The target is the toxin component of a Fic family toxin-antitoxin system from Streptomyces. Its site combines several helical segments with neighboring loops, and the binder is a nanobody (VHH).

Target sequence: MELPQLLTVAETLPRDPQIDDLGILTAACDRAFAVALEREVYPTLRYKAAALLEQLARHDALEHSNLQFAWLAVCEFARLNGYRLDAEPKDARDLVVGIRAYEVDVRDAARAISSWWEPVG

Starting nanobody: QLQLVETGGGLVKPGGSLRLSCVVSGFAILIYTMAWVRQAPGKELEWVSSINSFDEDTYYEDSVKGRFTISTDNAKNTLYLQMSSLKPEDTAVYYCARAKGDPNDYDYWGQGTQVTVSS

Predicted starting complex, target first:
């Protein structure tokens, strides 16, 4: 997932939130695909999804709807890679809220995402 | 088989109160932004209120602020509009709708419920 695809997700949001900080969106993409010491920091798609979700949930890029945006962005990330997140709506929201509150870290998020990770088709 | 069903409309005197309900099936209202939209006789559709339950954000049209309260019961998948201090200009058909991007852009609607405020 790259910045243009995140911008497309933001454009789907009701009440058209302004983008307050493009740097947060760019950082979220760069984090998910980060390479350090010649290795991918997040080596699986599900771990990359967790890193993306954590960045967007903890850092308000938009004027409003940042938690809804964070979840929709991760759903789109999965879709672009041939997967869907089969999560109960309450569990999805509890994950995102827990990340924002610093009660859930990227490893816990990856575990939850992995439990919902289903191939499309 | 998406379905939105409004209830709770009726005839009420000025200053009175009503609570509208919208029972939703086919999708979870928790993950979408939901809205109440109204249409008075001979008038265009007017947005009234929206709720994003994911972020816990509510929004109101200026003329209803302080008088109307939007809420949800996510366990029952039901949207509410508590209306108080009702005025004759609130007379309209009230629709429950799912918001889709731009303002006044909605992809699913209920059949509407009539609210009449008259002496």
């Amino acid at each position: 997932m790259e910045l243009p695809q995140l911008l497309t997700v933001a454009e789907t949001l009701p009440r058209d939130p302004q983008i307050d900080d493009l740097g947060i969106l760019t950082a979220a993409c760069d984090r998910a695909f980060a390479v350090a010491l010649e290795r991918e920091v997040y080596p699986t798609l599900r771990y990359k999804a967790a890193a993306l979700l954590e960045q967007l949930a903890r850092h308000d890029a938009l004027e409003h709807s940042n938690l809804q945006f964070a979840w929709l962005a991760v759903c789109e990330f999965a879709r672009l890679n041939g997967y869907r997140l089969d999560a109960e709506p309450k569990d999805a929201r509890d994950l995102v809220v827990g990340i924002r509150a610093y009660e859930v870290d990227v490893r816990d998020a990856a575990r939850a995402i992995s439990s919902w990770w289903e191939p499309v088709g | 088989q998406l379905q939105l069903v409004e209830t709770g409309g009726g005839l009420v005197k000025p200053g009175g109160s009503l609570r509208l309900s919208c029972v939703v099936s086919g999708f979870a209202i928790l993950i979408y932004t939901m809205a109440w939209v109204r249409q008075a006789p001979g008038k265009e559709l007017e947005w009234v209120s929206s709720i994003n339950s994911f972020d816990e954000d509510t929004y109101y049209e200026d003329s209803v602020k302080g008088r109307f309260t939007i809420s949800t019961d996510n366990a029952k998948n039901t949207l509410y509009l508590q209306m108080s201090s009702l005025k004759p200009e609130d007379t309209a058909v009230y629709y429950c709708a799912r918001a889709k991007g731009d303002p006044n852009d909605y992809d699913y609607w209920g059949q509407g419920t009539q609210v009449t405020v008259s002496s």

Every structure and every change in binding described here is computed, not measured. Numbering runs sequentially along each chain, without an antibody scheme, and residues belong to the nanobody unless marked as the target's.

In the starting model, CDR1 lies against target Pro89 and Pro14, CDR2 meets the target's Ser65 to Trp71 stretch and its Arg93 helix, and CDR3 reaches target Pro14 and Arg15. Each variant is made from and compared with the baseline, the best design so far.

The substitution p.Asp102Gly, in CDR3, ranks about the same as the starting design. Neither aspartate nor glycine holds a steady contact with the target. Neighboring Gly101 loses its backbone hydrogen bond to target Arg15, apparently at little cost, and the baseline stays.

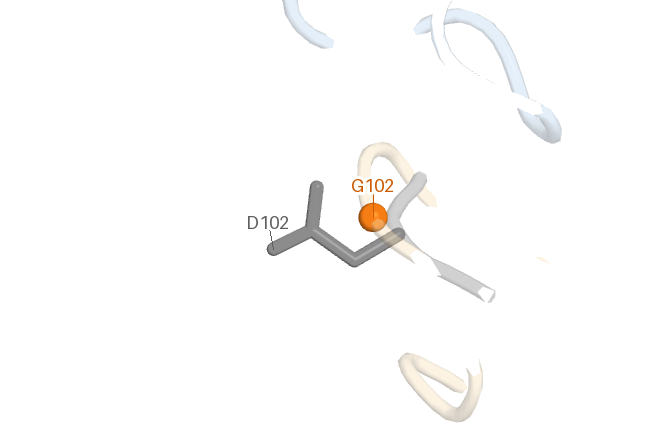
Close-up of p.Asp102Gly, with the old side chain gray and the new residue orange; target residues, blue in other close-ups, are too distant to appear. Only one of the repeated predictions is pictured each time, with dashes for its possible hydrogen bonds; a bond that most other predictions lack is treated as absent in the text.

Together, p.Phe54Asn and p.Tyr59Ser in CDR2 rank far worse. In the baseline, Phe54 nestles among target Leu67, Gln68, Trp71, Arg93 and Val96, while Tyr59 rests against target Arg15. The variant cannot be placed reliably, so its contacts are unknown. A small polar asparagine is probably a poor replacement for a ring on this largely nonpolar patch, but the pair does not isolate that effect.

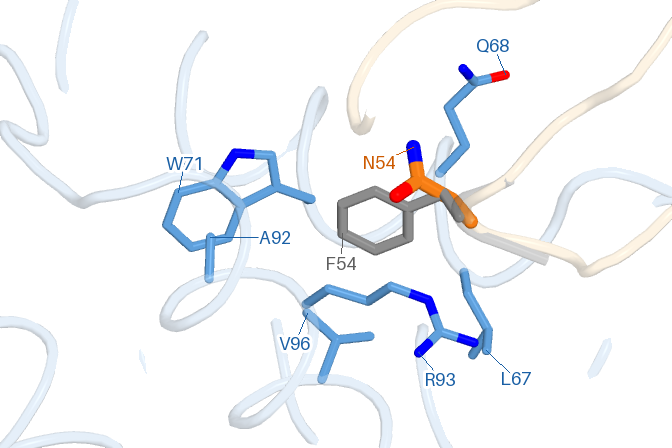
The p.Phe54Asn substitution overlaid on the baseline pose, among target Leu67, Gln68, Trp71, Ala92, Arg93 and Val96.

With p.Ile29Val in CDR1, the design ranks far better and becomes the baseline. Position 29 has no stable target contact before or after, but two neighbors gain one: Ile31 with target Trp71, and Tyr32 with target Leu72. Trimming one carbon may let the loop settle closer to the hydrophobic side of that helix.

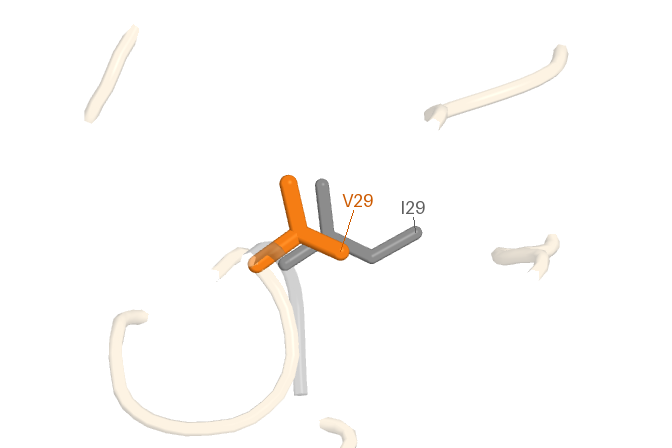
The p.Ile29Val substitution, with no target residue near enough to draw.

A variant carrying p.Tyr32Phe and p.Thr33Glu in CDR1 ranks worse. Phe32 gives up the tyrosine's contact with target Leu72 and only grazes target Gln68. Glu33 still meets target Pro14 but trades threonine's hydrogen bond to target Gln68 for a salt bridge with target Arg15. Tyr59 gains a hydrogen bond to that arginine, while Asn52 stops packing against target Gln68. The new polar contacts seem not to repay the losses along the helix, though neither substitution can be blamed alone.

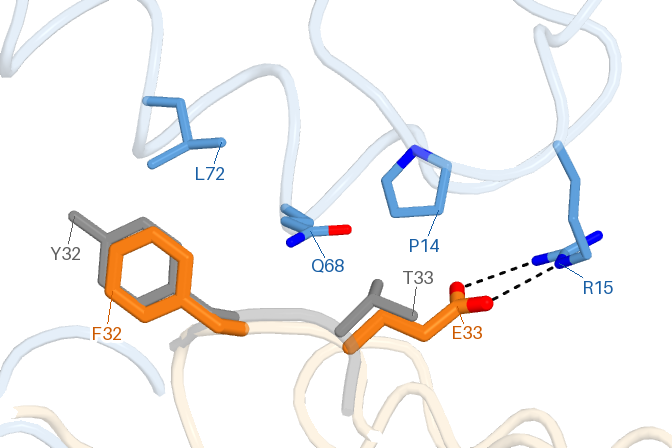
The p.Tyr32Phe and p.Thr33Glu substitutions with target Pro14, Arg15, Gln68 and Leu72.

Combining p.Asn52Phe in CDR2 with p.Asp102Ile in CDR3 ranks far worse, and no dependable pose emerges. Asn52 hydrogen-bonds to target Ser65 and Gln68 in the baseline, whereas Asp102 has no regular partner. A phenyl ring cannot make those bonds and needs more room, so position 52 is the likelier cause, although it is not tested separately.

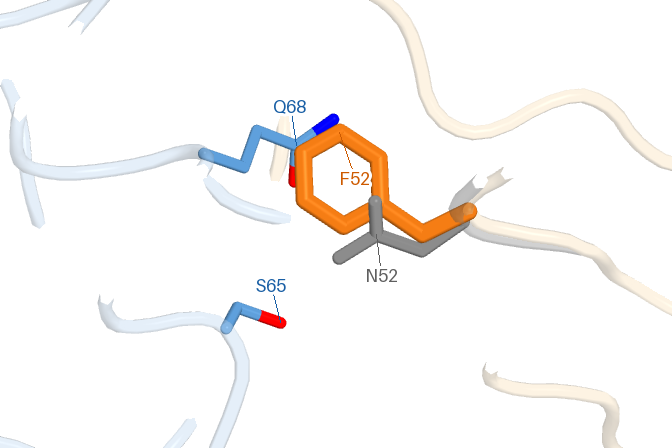
The p.Asn52Phe substitution overlaid on the baseline pose, beside target Ser65 and Gln68.

The CDR1 substitution p.Ala28Ser ranks better and is carried forward. Serine touches target Pro89 just as alanine does, so the contacts do not explain the gain. A small polar side chain may simply suit this edge of the interface.

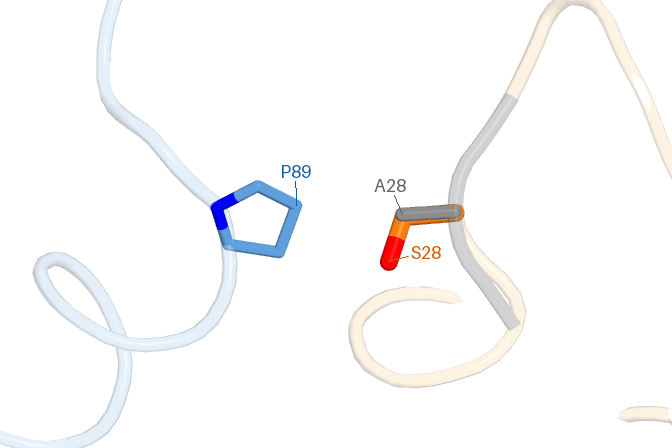
The p.Ala28Ser substitution beside target Pro89.

Pairing p.Ile31Phe in CDR1 with p.Asp55Glu in CDR2 ranks far worse. In the baseline, Ile31 fits against target Trp71 and Pro89, and Asp55 hydrogen-bonds to the backbone of target Asn66, Leu67 and Gln68. Both replacements are larger and could disturb a close fit, but the variant's placement is too uncertain to show how.

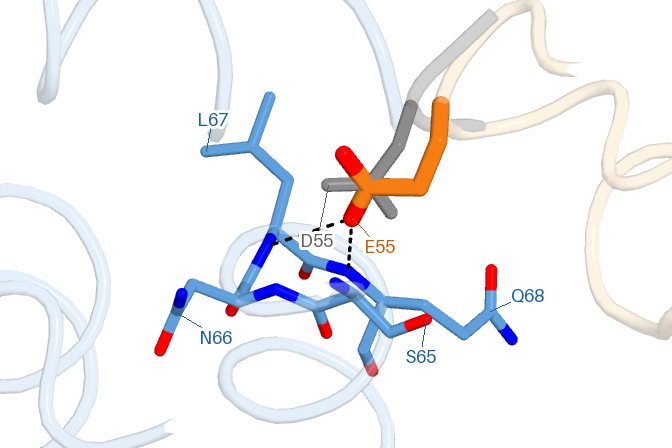
The p.Asp55Glu substitution with target Ser65, Asn66, Leu67 and Gln68.

On its own, p.Tyr59Ala ranks worse. Alanine still touches target Arg15, but a methyl group offers much less surface than an aromatic ring. Tyrosine can lie along an arginine's long chain and flat charged tip, which may be the advantage lost here.

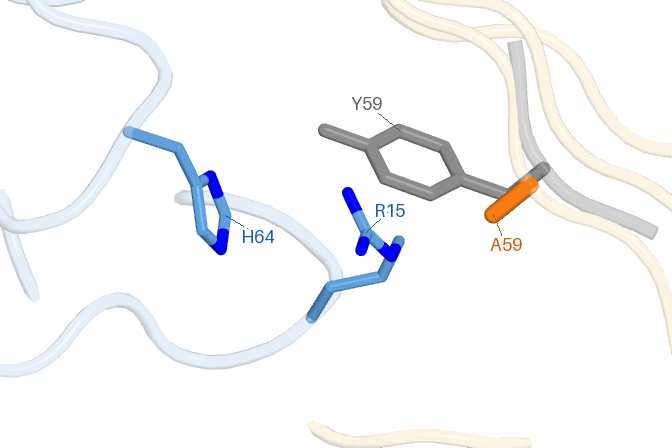
The p.Tyr59Ala substitution near target Arg15 and His64.

When p.Asp55Glu is made alone, the variant ranks worse. Glutamate keeps the hydrogen bonds to the backbone of target Asn66, Leu67 and Gln68, but Asn52 loses its bond to target Ser65 and its packing against target Gln68. A carboxylate suits the exposed backbone NH groups at the start of a helix, yet the extra methylene appears to push the neighboring contacts out of position.

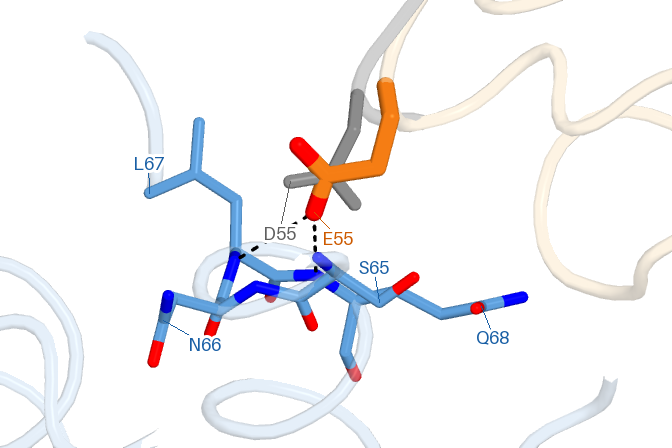
The p.Asp55Glu substitution beside the target segment from Ser65 to Gln68.

The CDR2 variant p.Glu56Gly ranks about level with the baseline and is not kept. Glycine abandons both the packing and the salt bridge with target Arg93, while Phe54 gains a contact with target Ala92. Either the salt bridge contributes little, as is common near solvent, or the new packing offsets its loss.

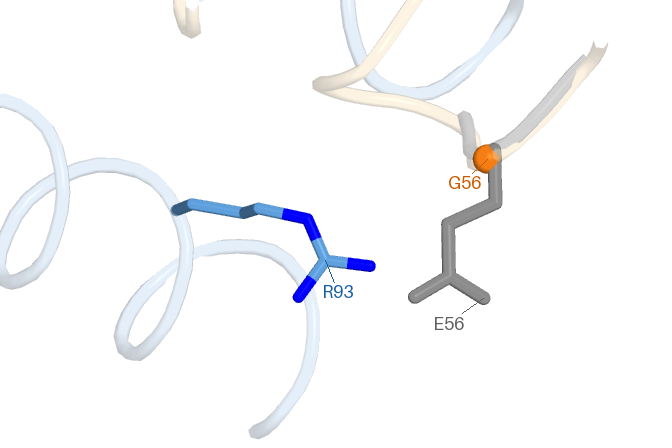
The p.Glu56Gly substitution with target Arg93.

In CDR3, p.Lys100Thr leaves the ranking essentially unchanged. Lysine and threonine both merely brush target Thr12 and Pro14, consistent with a side chain that adds little directly. The baseline keeps its lysine.

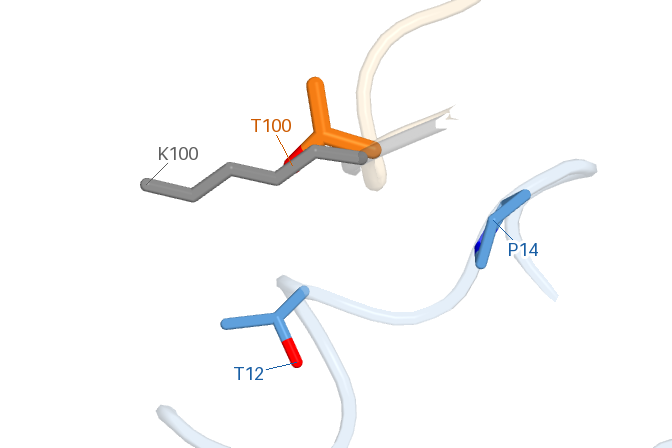
The p.Lys100Thr substitution near target Thr12 and Pro14.

Made together, p.Lys100Thr and p.Asp102Gly rank better, and both enter the baseline. Thr100 still only brushes target Thr12 and Pro14, and Gly102 now lightly touches target Glu11, which hardly explains the gain. Neither helps singly, although p.Asp102Gly alone is tested only in the starting design. Removing both charges and adding glycine's flexibility may let CDR3 sit more comfortably.

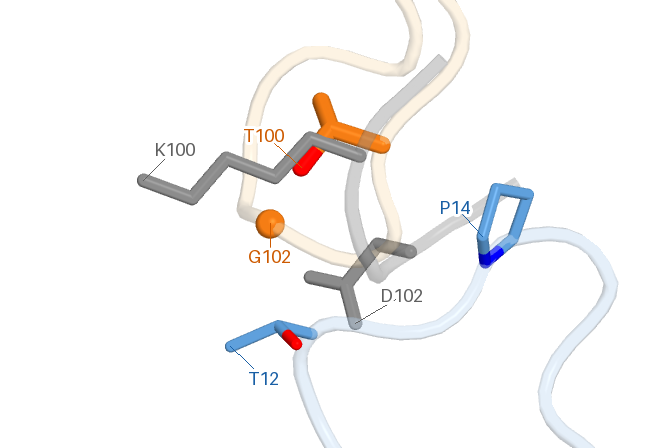
The p.Lys100Thr and p.Asp102Gly substitutions with target Thr12 and Pro14.

The variant p.Ile31Leu ranks worse. Leucine retains the backbone hydrogen bond to target Gln68 and the contact with target Pro89, but misses target Trp71. Tyr32 also leaves target Leu72 and Asn52 loses its bond to target Gln68, while framework Trp47 picks up target Arg15. Since the two side chains are isomers, the difference probably lies in shape, with isoleucine's branch near the backbone fitting more closely.

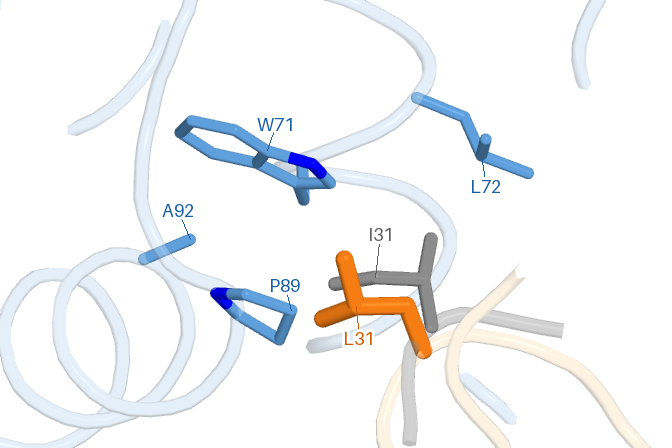
The p.Ile31Leu substitution among target Trp71, Leu72, Pro89 and Ala92.

With p.Thr33Ile and p.Asp55Glu, the design ranks far worse and has no trustworthy pose. Baseline Thr33 touches target Pro14 and hydrogen-bonds to target Gln68, and isoleucine has similar branching but no hydroxyl. That loss may compound the cost of glutamate at position 55, since both positions engage the same target glutamine.

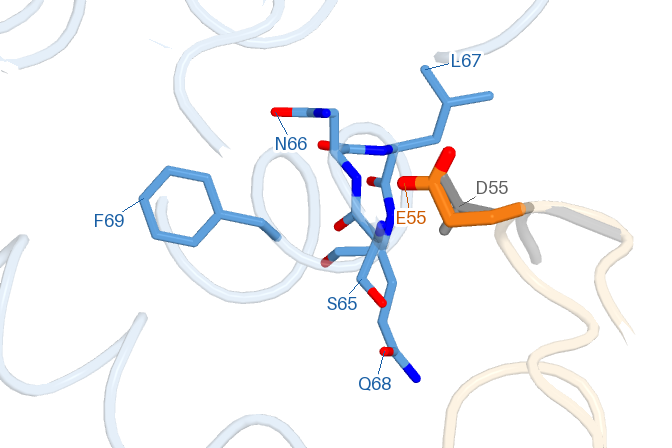
The p.Asp55Glu substitution overlaid on the baseline pose, with target Ser65 through Phe69.

Applied alone to the current baseline, p.Asp55Glu ranks worse again. Glutamate bonds to the backbone of target Leu67 and Gln68 but no longer to target Asn66. Asn52 loses its hydrogen bond to target Ser65, and Ser53 its backbone bond to target Arg93. In both backgrounds, then, keeping the charge seems insufficient without aspartate's short reach.

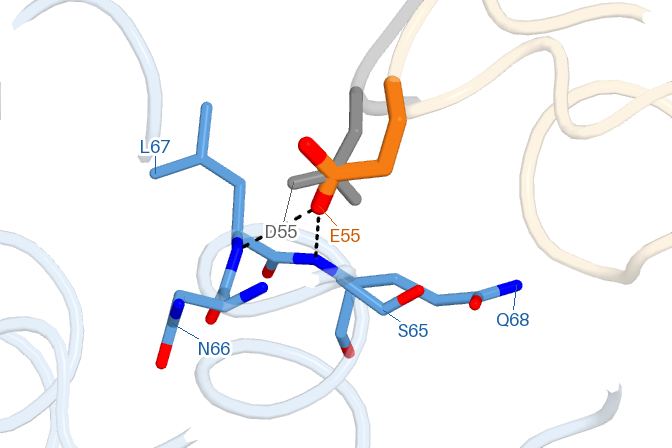
The p.Asp55Glu substitution next to target Ser65, Asn66, Leu67 and Gln68.

As a single substitution, p.Ile31Phe ranks far worse. Phenylalanine keeps isoleucine's contacts and adds target Ala92, but Tyr32 comes away from target Leu72, and Trp47 again meets target Arg15. The ring may wedge CDR1 out of position, so touching more of the target need not improve the fit.

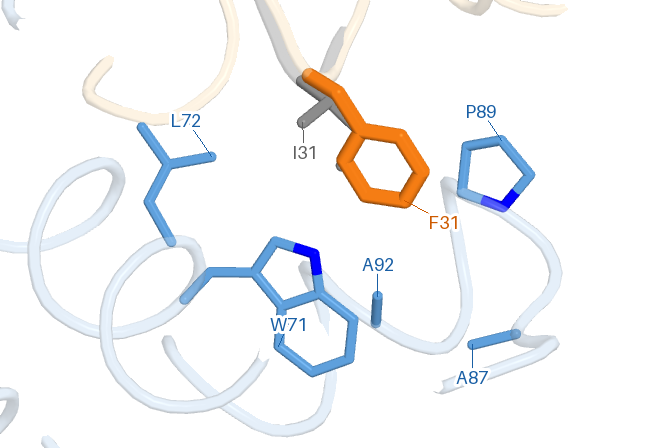
The p.Ile31Phe substitution among target Trp71, Leu72, Ala87, Pro89 and Ala92.

At the same position, p.Ile31Tyr ranks far worse too. Tyrosine makes the contacts that phenylalanine does, plus a hydrogen bond to the backbone of target Ala87. However, Tyr32 loses target Leu72, and Thr33 loses its bond to target Gln68. Leucine, phenylalanine and tyrosine all break the same Tyr32 contact, suggesting that Ile31 helps position its neighbor.

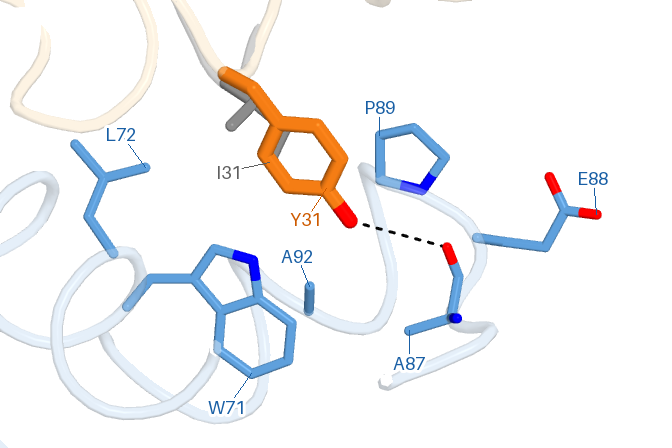
The p.Ile31Tyr substitution among target Trp71, Leu72, Ala87, Glu88, Pro89 and Ala92.

Introducing p.Asp55Lys gives a variant that ranks far worse and cannot be docked with confidence. Lysine is long, positive and unable to accept hydrogen bonds from the backbone of target Asn66, Leu67 and Gln68. It probably also conflicts with the partial positive charge at the start of that helix.

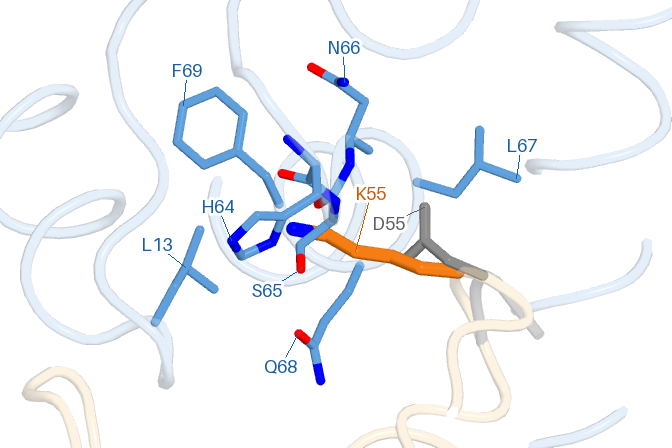
The p.Asp55Lys substitution overlaid on the baseline pose, with target Leu13 and His64 through Phe69.

In CDR1, p.Tyr32Thr ranks worse. Threonine loses target Leu72 and only skims target Gln68. Ile31 also parts from target Trp71 and Glu56 stops packing against target Arg93, although Trp47 gains target Arg15. Reach may matter, but phenylalanine also misses the leucine in its paired variant, so a ring alone may not suffice.

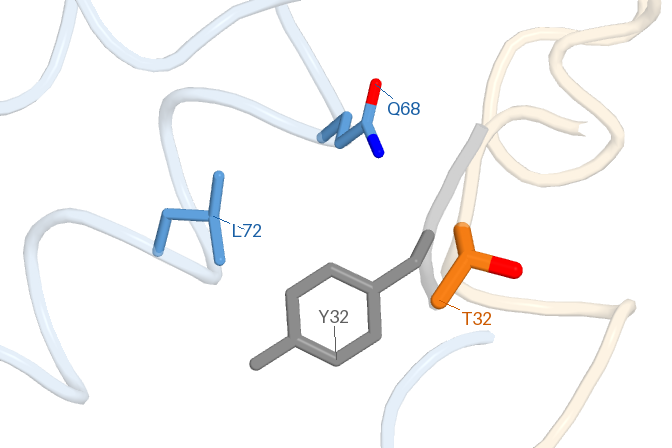
The p.Tyr32Thr substitution with target Gln68 and Leu72.

The best design overall carries p.Ala28Ser, p.Ile29Val, p.Lys100Thr and p.Asp102Gly. It ranks far better than the start, and its interface is predicted with confidence.

Final sequence: QLQLVETGGGLVKPGGSLRLSCVVSGFSVLIYTMAWVRQAPGKELEWVSSINSFDEDTYYEDSVKGRFTISTDNAKNTLYLQMSSLKPEDTAVYYCARATGGPNDYDYWGQGTQVTVSS

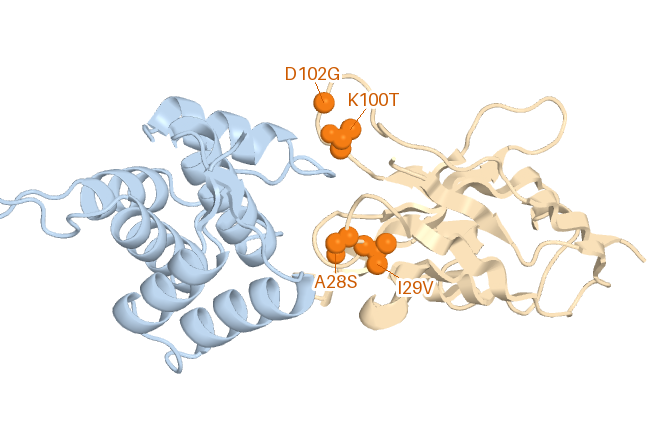
The whole final complex, with the target pale blue, the nanobody pale orange and the side chains that differ from the start as orange spheres.

The predictions favor a binder that surrounds target Gln68 and its helix with closely fitted CDR1 and CDR2 residues. In CDR2, that means a short acid, Asp55, at the start of the helix, a small hydrogen-bonding Asn52 beside it, and aromatic Tyr59 against target Arg15. Phe54 covers the patch around target Leu67, Trp71 and Val96. In CDR1, Ile31 spans target Trp71 and Pro89, Tyr32 reaches target Leu72, and Thr33 bonds to target Gln68. The evidence for positions 33, 52 and 54 comes only from paired substitutions, while the Glu56 salt bridge appears dispensable.

Around this core, the predictions favor small residues with little direct contact: Ser28, Val29, and Thr100 together with Gly102. They disfavor leucine or aromatic rings at position 31, longer or positive side chains at 55, and small replacements for the tyrosines at 32 and 59.